# Designing a nanobody against a Luteococcus barstar domain protein

A phenylalanine on a target helix, ringed by aromatic side chains from the binder, was the most distinctive residue of this site. The target was a barstar (barnase inhibitor) domain-containing protein from Luteococcus, and the binder was a nanobody (VHH). All structures and binding outcomes were computed by a model, and none was measured.

Target sequence: MSHPFTPVDVPEKRVVAELSEDLVESLARVGEAVGLEGSAGLDELTDHLAALTEPTTLVLVGWQRMAFAEPGAWAALRAVLERAADADENFVVLHGPISRDGNAAL

Starting nanobody: QVQLQESGGGLVQPGGSLRLSCIASGRSIDEFYMGWFRQVPGKERTFVSGIEPSDDRTYYVNSVKGRFTISRDRAKNTVYLQMNSLKPEDTAVYYCAAFDSDEEVFYWGQGTQVTVSS

Folding the sequences together gives this model.
Amino acid sequence: MSHPFTPVDVPEKRVVAELSEDLVESLARVGEAVGLEGSAGLDELTDHLAALTEPTTLVLVGWQRMAFAEPGAWAALRAVLERAADADENFVVLHGPISRDGNAAL
Amino acid sequence: QVQLQESGGGLVQPGGSLRLSCIASGRSIDEFYMGWFRQVPGKERTFVSGIEPSDDRTYYVNSVKGRFTISRDRAKNTVYLQMNSLKPEDTAVYYCAAFDSDEEVFYWGQGTQVTVSS
């Protein structure tokens, strides 16, 4: 039984943001993961995601911490990310478990 | 479907201490991110401290770090907030919260008043 392997020329960029209970830290980590320079507000993140040219998978680790401590801000961030993923089939958001090491993306 | 009842609030002088308790019934506190929020009249309810469902990792808003300690007693299905070195700006209604991250649903207690006044 063989496993044929055909390389695909288009690289997939998988990036991880580890979120925390601190809103500013969490937004900064999301922006940094997707290549946004400087401090990231939601408007800057929205514009940056719309300009992405590479297939990108963003994995949010520890999102539950932000969701618990900052539920309103989490809802706003989630909406930005969902809209970007809906608008660009090459941008995917996965919600990881708290641990970066042990769990499949959801 | 989880019921939360806070106790332990009261009036205390600056520099004093209080211990808040939150007894949960109906479901185990191990199912939730458990924590404390506080609210000053006319302002939004804000995060104070939390503890994770599966381990003992704790979180604190910067203004209470080193002064407040969250803990839990699983056998009593109870979460505590030990508040030391209390300041007038800690005056608020303190709410116990249980967050079911799978459903993204909050459950709240009715609150307990903490007043820090000289």

Numbering ran sequentially along each chain, without an antibody scheme. That phenylalanine, target F68, lay against binder Y33 in CDR1, F37 and F47 in the framework, and F99 and F106 in CDR3. Around this core, binder E104 paired with target R78, while E52, R57 and Y59 of CDR2 gathered near target R65. Each design was made from the best one so far, called the current lead, beginning with this nanobody.

1. The replacements Y33N in CDR1 and R57P in CDR2 made the modelled interface deteriorate sharply. Binder Y33 had rested on target Q64 and F68, and R57 had sat near the like charge of target R65. The model could not place the variant reliably, so its new contacts were unknown. Losing the aromatic ring, constraining the backbone with proline, or both may have outweighed any relief from repulsion.

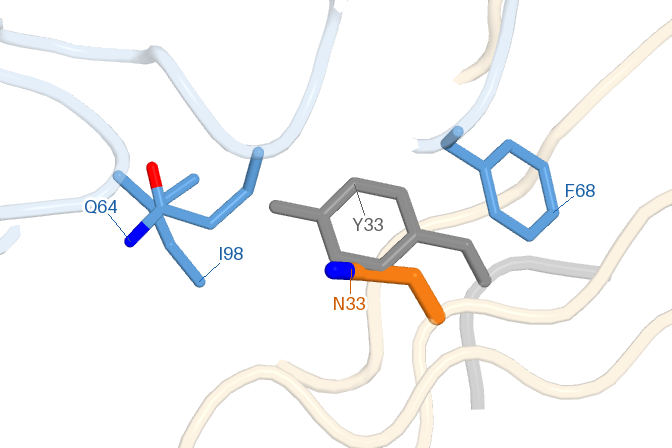
Y33N beside target Q64, F68 and I98, with the old side chain gray, the new one orange and target residues blue. Throughout, dashed lines are the polar contacts of just the one model drawn; the description keeps to bonds found in a majority of the models.

2. With M34N in CDR1 and F99M in CDR3, the modelled interface deteriorated. Binder position 34 only grazed target F68 before and after, and M99 met target A67 and F68 as the phenylalanine had. Binder Y33 and A97 even gained packing, so the contacts did not explain the decline. Position 34 usually faces into a nanobody's core, where a polar asparagine may have fitted poorly.

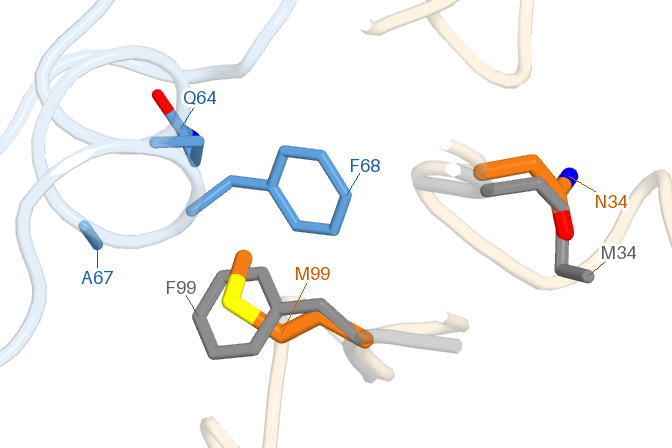
F99M and M34N with target Q64, A67 and F68.

3. A97W and E104Q, both in CDR3, brought a large deterioration in the modelled interface. Binder A97 had just reached target F68, while E104 had touched target W63, hydrogen-bonded to W74 and formed a salt bridge with R78. No dependable arrangement emerged. Tryptophan could have crowded the core, and neutral glutamine could not preserve a charge pair.

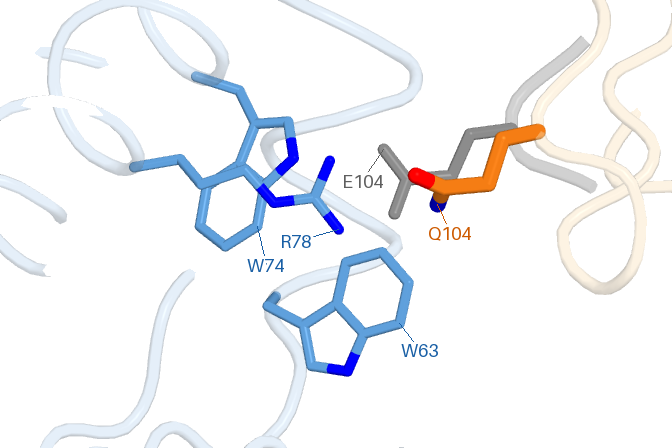
E104Q overlaid on the earlier pose, with target W63, W74 and R78.

4. Y33D was paired with F106V in CDR3, and the modelled interface deteriorated greatly. Both binder rings had bordered target F68, with Y33 also meeting target Q64 and F106 meeting target P71. The variant's placement was uncertain. A short acid and a small branched side chain probably covered this largely nonpolar patch poorly.

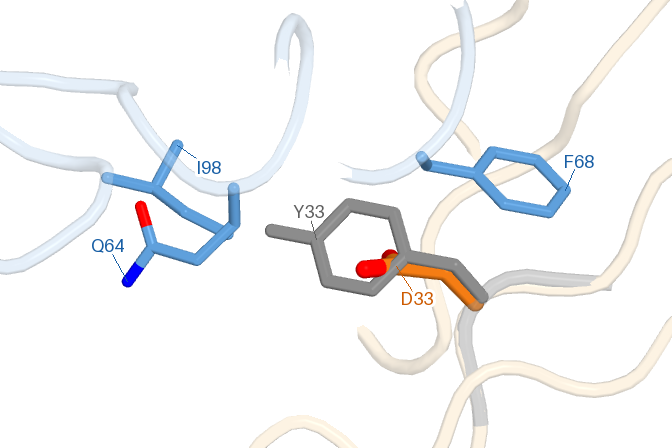
Y33D overlaid on the earlier pose, with target Q64, F68 and I98.

5. After E52P and S54E in CDR2, the modelled interface improved, and this design became the current lead. Binder P52 gave up the glutamate's salt bridge to target R65 but stayed against target I98. Position 54 made no lasting contact in either form. Elsewhere, binder R57 left the repulsive neighborhood of R65 and hydrogen-bonded to target S99, while binder Y33 gained packing on R65 and A97 on F68. This rearrangement plausibly repaid the lost salt bridge, although neither replacement was tested alone.

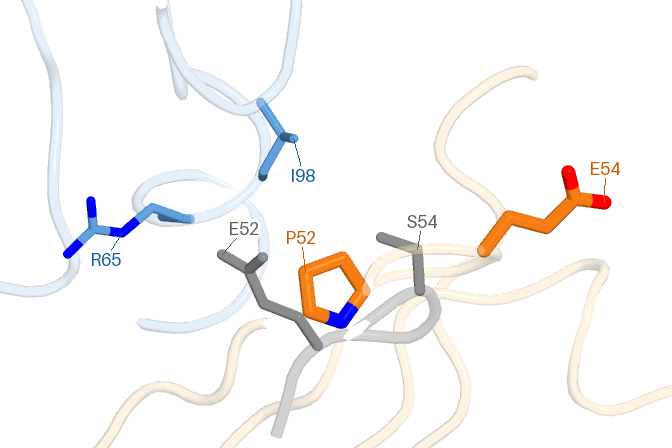
E52P and S54E with target R65 and I98.

6. Y33F and F106P came next, and the modelled interface deteriorated steeply. In the current lead, binder Y33 lay against target Q64, R65 and F68, and F106 against target F68 and P71. The new complex could not be predicted with confidence. Y33F removed only a hydroxyl, whereas F106P removed a ring and restricted the CDR3 backbone, making proline the likelier cause.

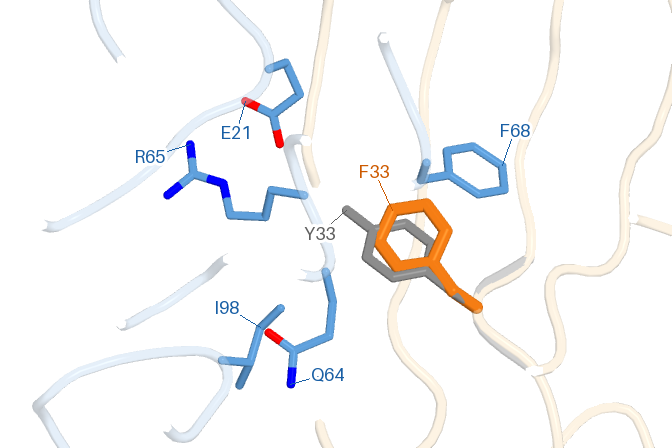
Y33F overlaid on the earlier pose, with target E21, Q64, R65, F68 and I98.

7. Combining G35L in CDR1 with D55T in CDR2 made the modelled interface deteriorate severely. Binder G35 had only brushed target F68, as D55 had target I98, and the variant found no reliable position. A glycine can matter for the room it leaves, so leucine may have filled space that F68 needed. An effect of D55T on loop shape also remained possible.

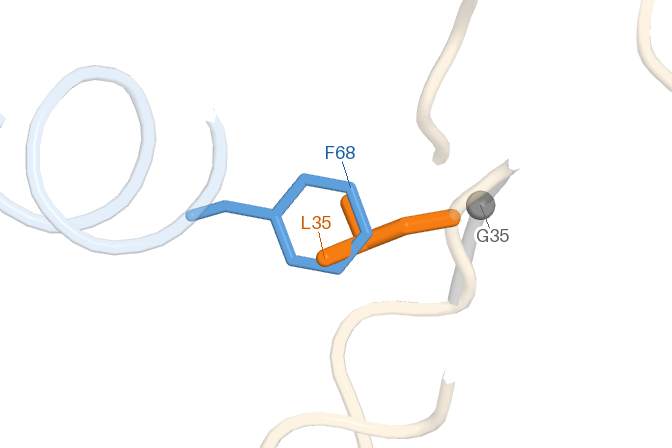
G35L overlaid on the earlier pose, with target F68.

8. M34V and R57S left the modelled interface essentially unchanged, and the current lead stayed. Binder V34 remained hydrophobic and at the fringe of target F68. Serine lost the arginine's hydrogen bond to target S99 and its salt bridge with target D101, and binder E104 lost its bond to target W74. New contacts may have compensated: binder Y33 and Y59 hydrogen-bonded to target E21 and R65 respectively, and binder E54 settled against target I98.

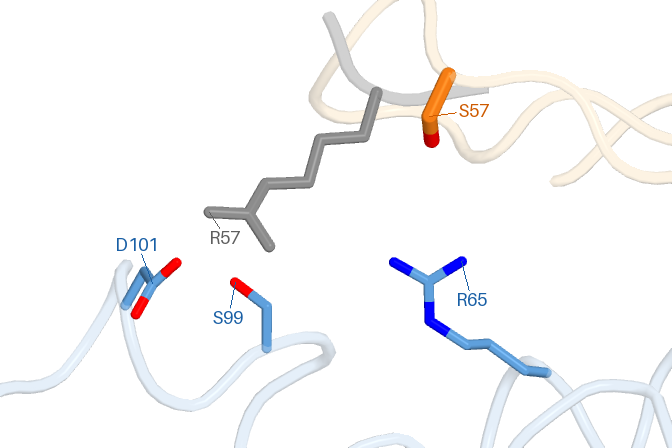
R57S with target R65, S99 and D101.

9. With Y33R and A97R, the modelled interface deteriorated sharply. Both original binder residues had lain against target F68, and Y33 had also met target Q64 and R65. No trustworthy complex was predicted. Long, positively charged side chains were probably hard to bury around a phenyl ring, especially with R65 nearby.

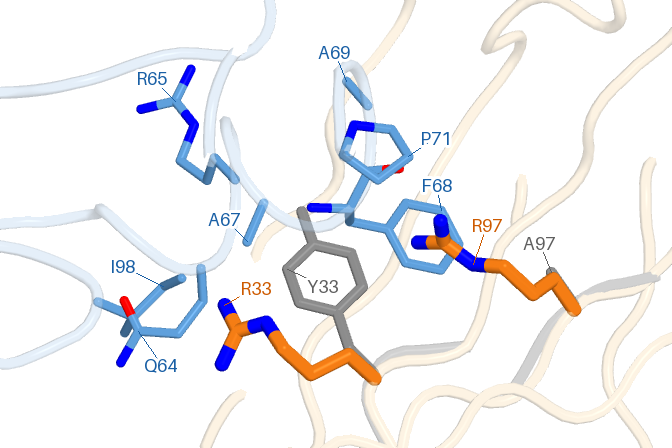
Y33R and A97R overlaid on the earlier pose, with target Q64, R65, A67, F68, A69, P71 and I98.

10. Y33F together with R57H caused the modelled interface to deteriorate. Binder F33 kept the tyrosine's packing partners and added target I98, but H57 held neither target S99 nor D101. Design 8 had tolerated losing those same links, so their loss was an incomplete explanation. The difference may have been that no new hydrogen bonds appeared here, and F33 lacked a hydroxyl to offer target E21.

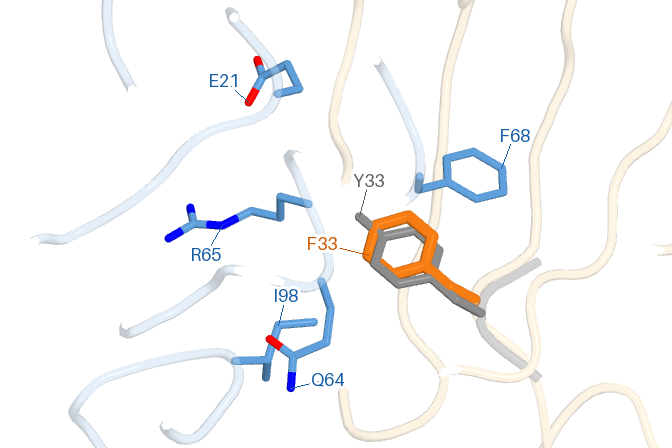
Y33F with target E21, Q64, R65, F68 and I98.

11. R57L and F106D produced a large deterioration in the modelled interface. Binder R57 had made polar links to target S99 and D101, and F106 had covered target F68 and P71. The variant's contacts could not be established. Each replacement reversed the local chemistry, and a carboxylate beside those nonpolar rings was probably especially costly.

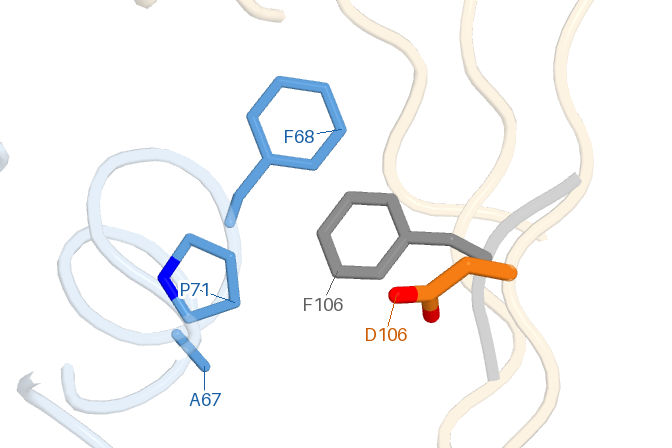
F106D overlaid on the earlier pose, with target A67, F68 and P71.

12. When CDR2 received P52L and R57K, the modelled interface deteriorated greatly. Binder L52 still met target I98, and K57 kept the salt bridge with target D101. The hydrogen bonds from binder position 57 to target S99 and from E104 to target W74 disappeared, while binder S101 gained contact with target Q64. These modest changes hardly explained so large a decline, which may have reflected losing proline's hold on the loop.

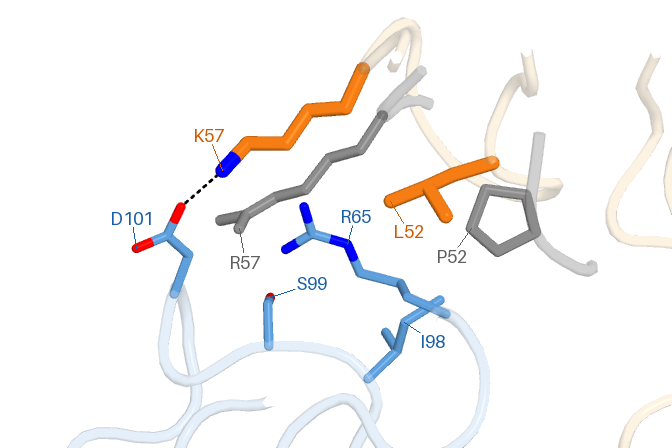
R57K and P52L with target R65, I98, S99 and D101.

13. D30G in CDR1 accompanied the reversion P52E, and the modelled interface deteriorated severely. Binder position 30 had no persistent target contact either way. E52 regained its salt bridge with target R65, but binder R57 again sat near that positive charge and lost its bond to target S99. Binder Y33 also lost R65, and S101 shifted from target W63 to Q64. This partial undoing of design 5 supported a role for proline, although glycine could also have loosened CDR1.

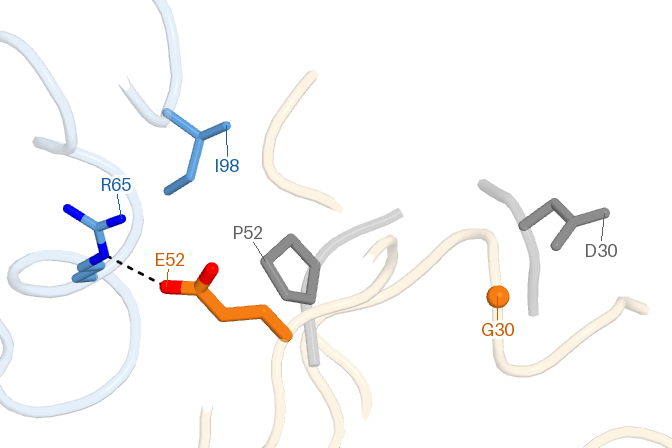
P52E and D30G with target R65 and I98.

14. Under Y33F and F99L, the modelled interface held about steady, and neither replacement was kept. Binder F33 still lay against target Q64, R65 and F68, and L99 retained target A67 and F68. In this combination, hydrophobic packing apparently sufficed without a hydroxyl at 33 or an aromatic ring at 99.

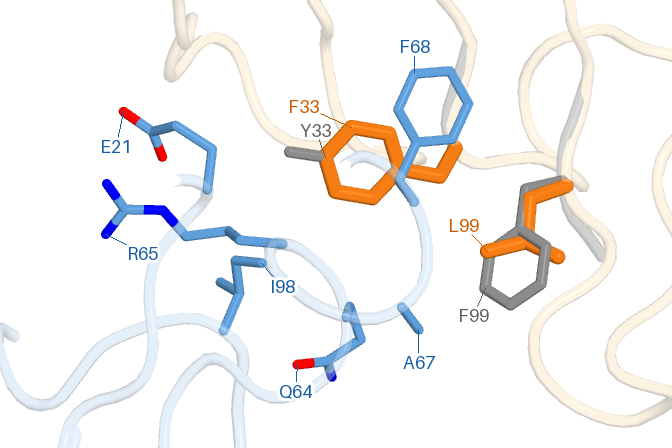
Y33F and F99L with target E21, Q64, R65, A67, F68 and I98.

15. The CDR3 replacements S101Q and E104S made the modelled interface deteriorate steeply. Binder S101 had touched target W63, while E104 had hydrogen-bonded to target W74 and paired with R78. The model gave no convincing placement. As in design 3, removing the acid accompanied a large decline, suggesting that the salt bridge mattered, though both designs carried a second replacement.

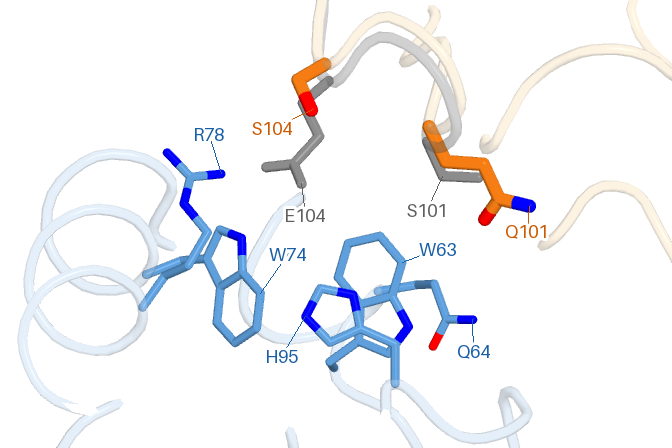
E104S and S101Q overlaid on the earlier pose, with target W63, Q64, W74, R78 and H95.

16. F99L was combined with S101F in CDR3, and the modelled interface improved, making this the current lead. Binder F101 spanned target W63 and Q64, where serine had met only W63. L99 kept target F68 but lost A67. Binder Y33 also lost its packing on target R65, and E104 its hydrogen bond to target W74. Since F99L had appeared in an unchanged design, the broad new ring was the likelier source of the gain, but it was never tested alone.

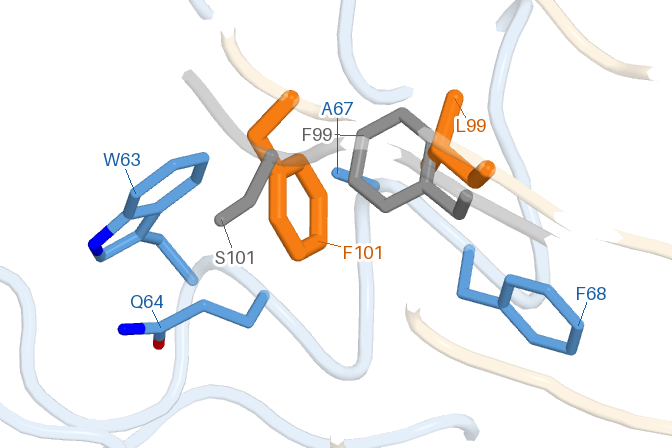
S101F and F99L with target W63, Q64, A67 and F68.

17. With Y33V and L99A, the modelled interface deteriorated sharply. Binder Y33 had covered target Q64 and F68, and L99 had also rested on F68. The variant could not be positioned with any certainty. Both side chains were hydrophobic but smaller, which suggested that nonpolar character was insufficient without the reach to enclose F68.

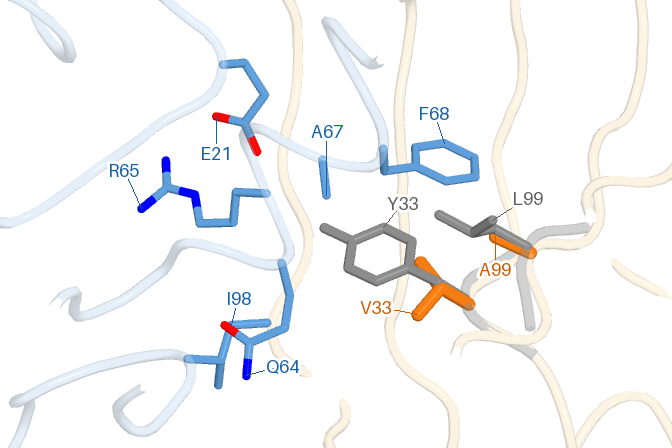
Y33V and L99A overlaid on the earlier pose, with target E21, Q64, R65, A67, F68 and I98.

Design 16 was the best overall, carrying E52P, S54E, F99L and S101F. Its modelled interface was greatly improved over the start and was predicted with confidence.

Final nanobody: QVQLQESGGGLVQPGGSLRLSCIASGRSIDEFYMGWFRQVPGKERTFVSGIPPEDDRTYYVNSVKGRFTISRDRAKNTVYLQMNSLKPEDTAVYYCAALDFDEEVFYWGQGTQVTVSS

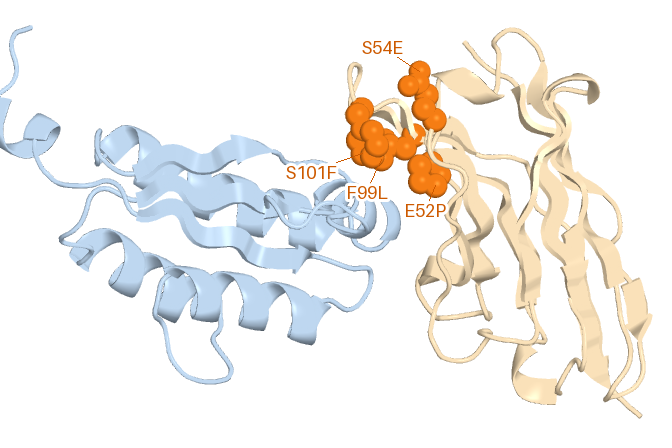
The whole final complex, with the target pale blue, the binder pale orange and side chains that differ from the start as orange spheres.

Above all, the predictions favored a fitted hydrophobic pocket around target F68, built from binder Y33, F37, F47, A97, L99 and F106. The better designs had aromatic rings at 33 and 106, leucine or phenylalanine at 99, and small residues at 35 and 97. Binder F37 and F47 were never varied, nor was Y59, which lay against target E21, R65 and I98.

Around that pocket, the predictions favored binder F101 against target W63 and Q64, an acid at 104 facing target R78, and proline at 52 beside target I98. Binder R57 suited target S99 and D101, although serine was tolerated in one combination. The predictions argued against putting charge into the pocket, crowding it, cutting its walls back to small side chains or neutralizing E104. Because replacements always came in pairs, each of these preferences remained an inference about predicted binding.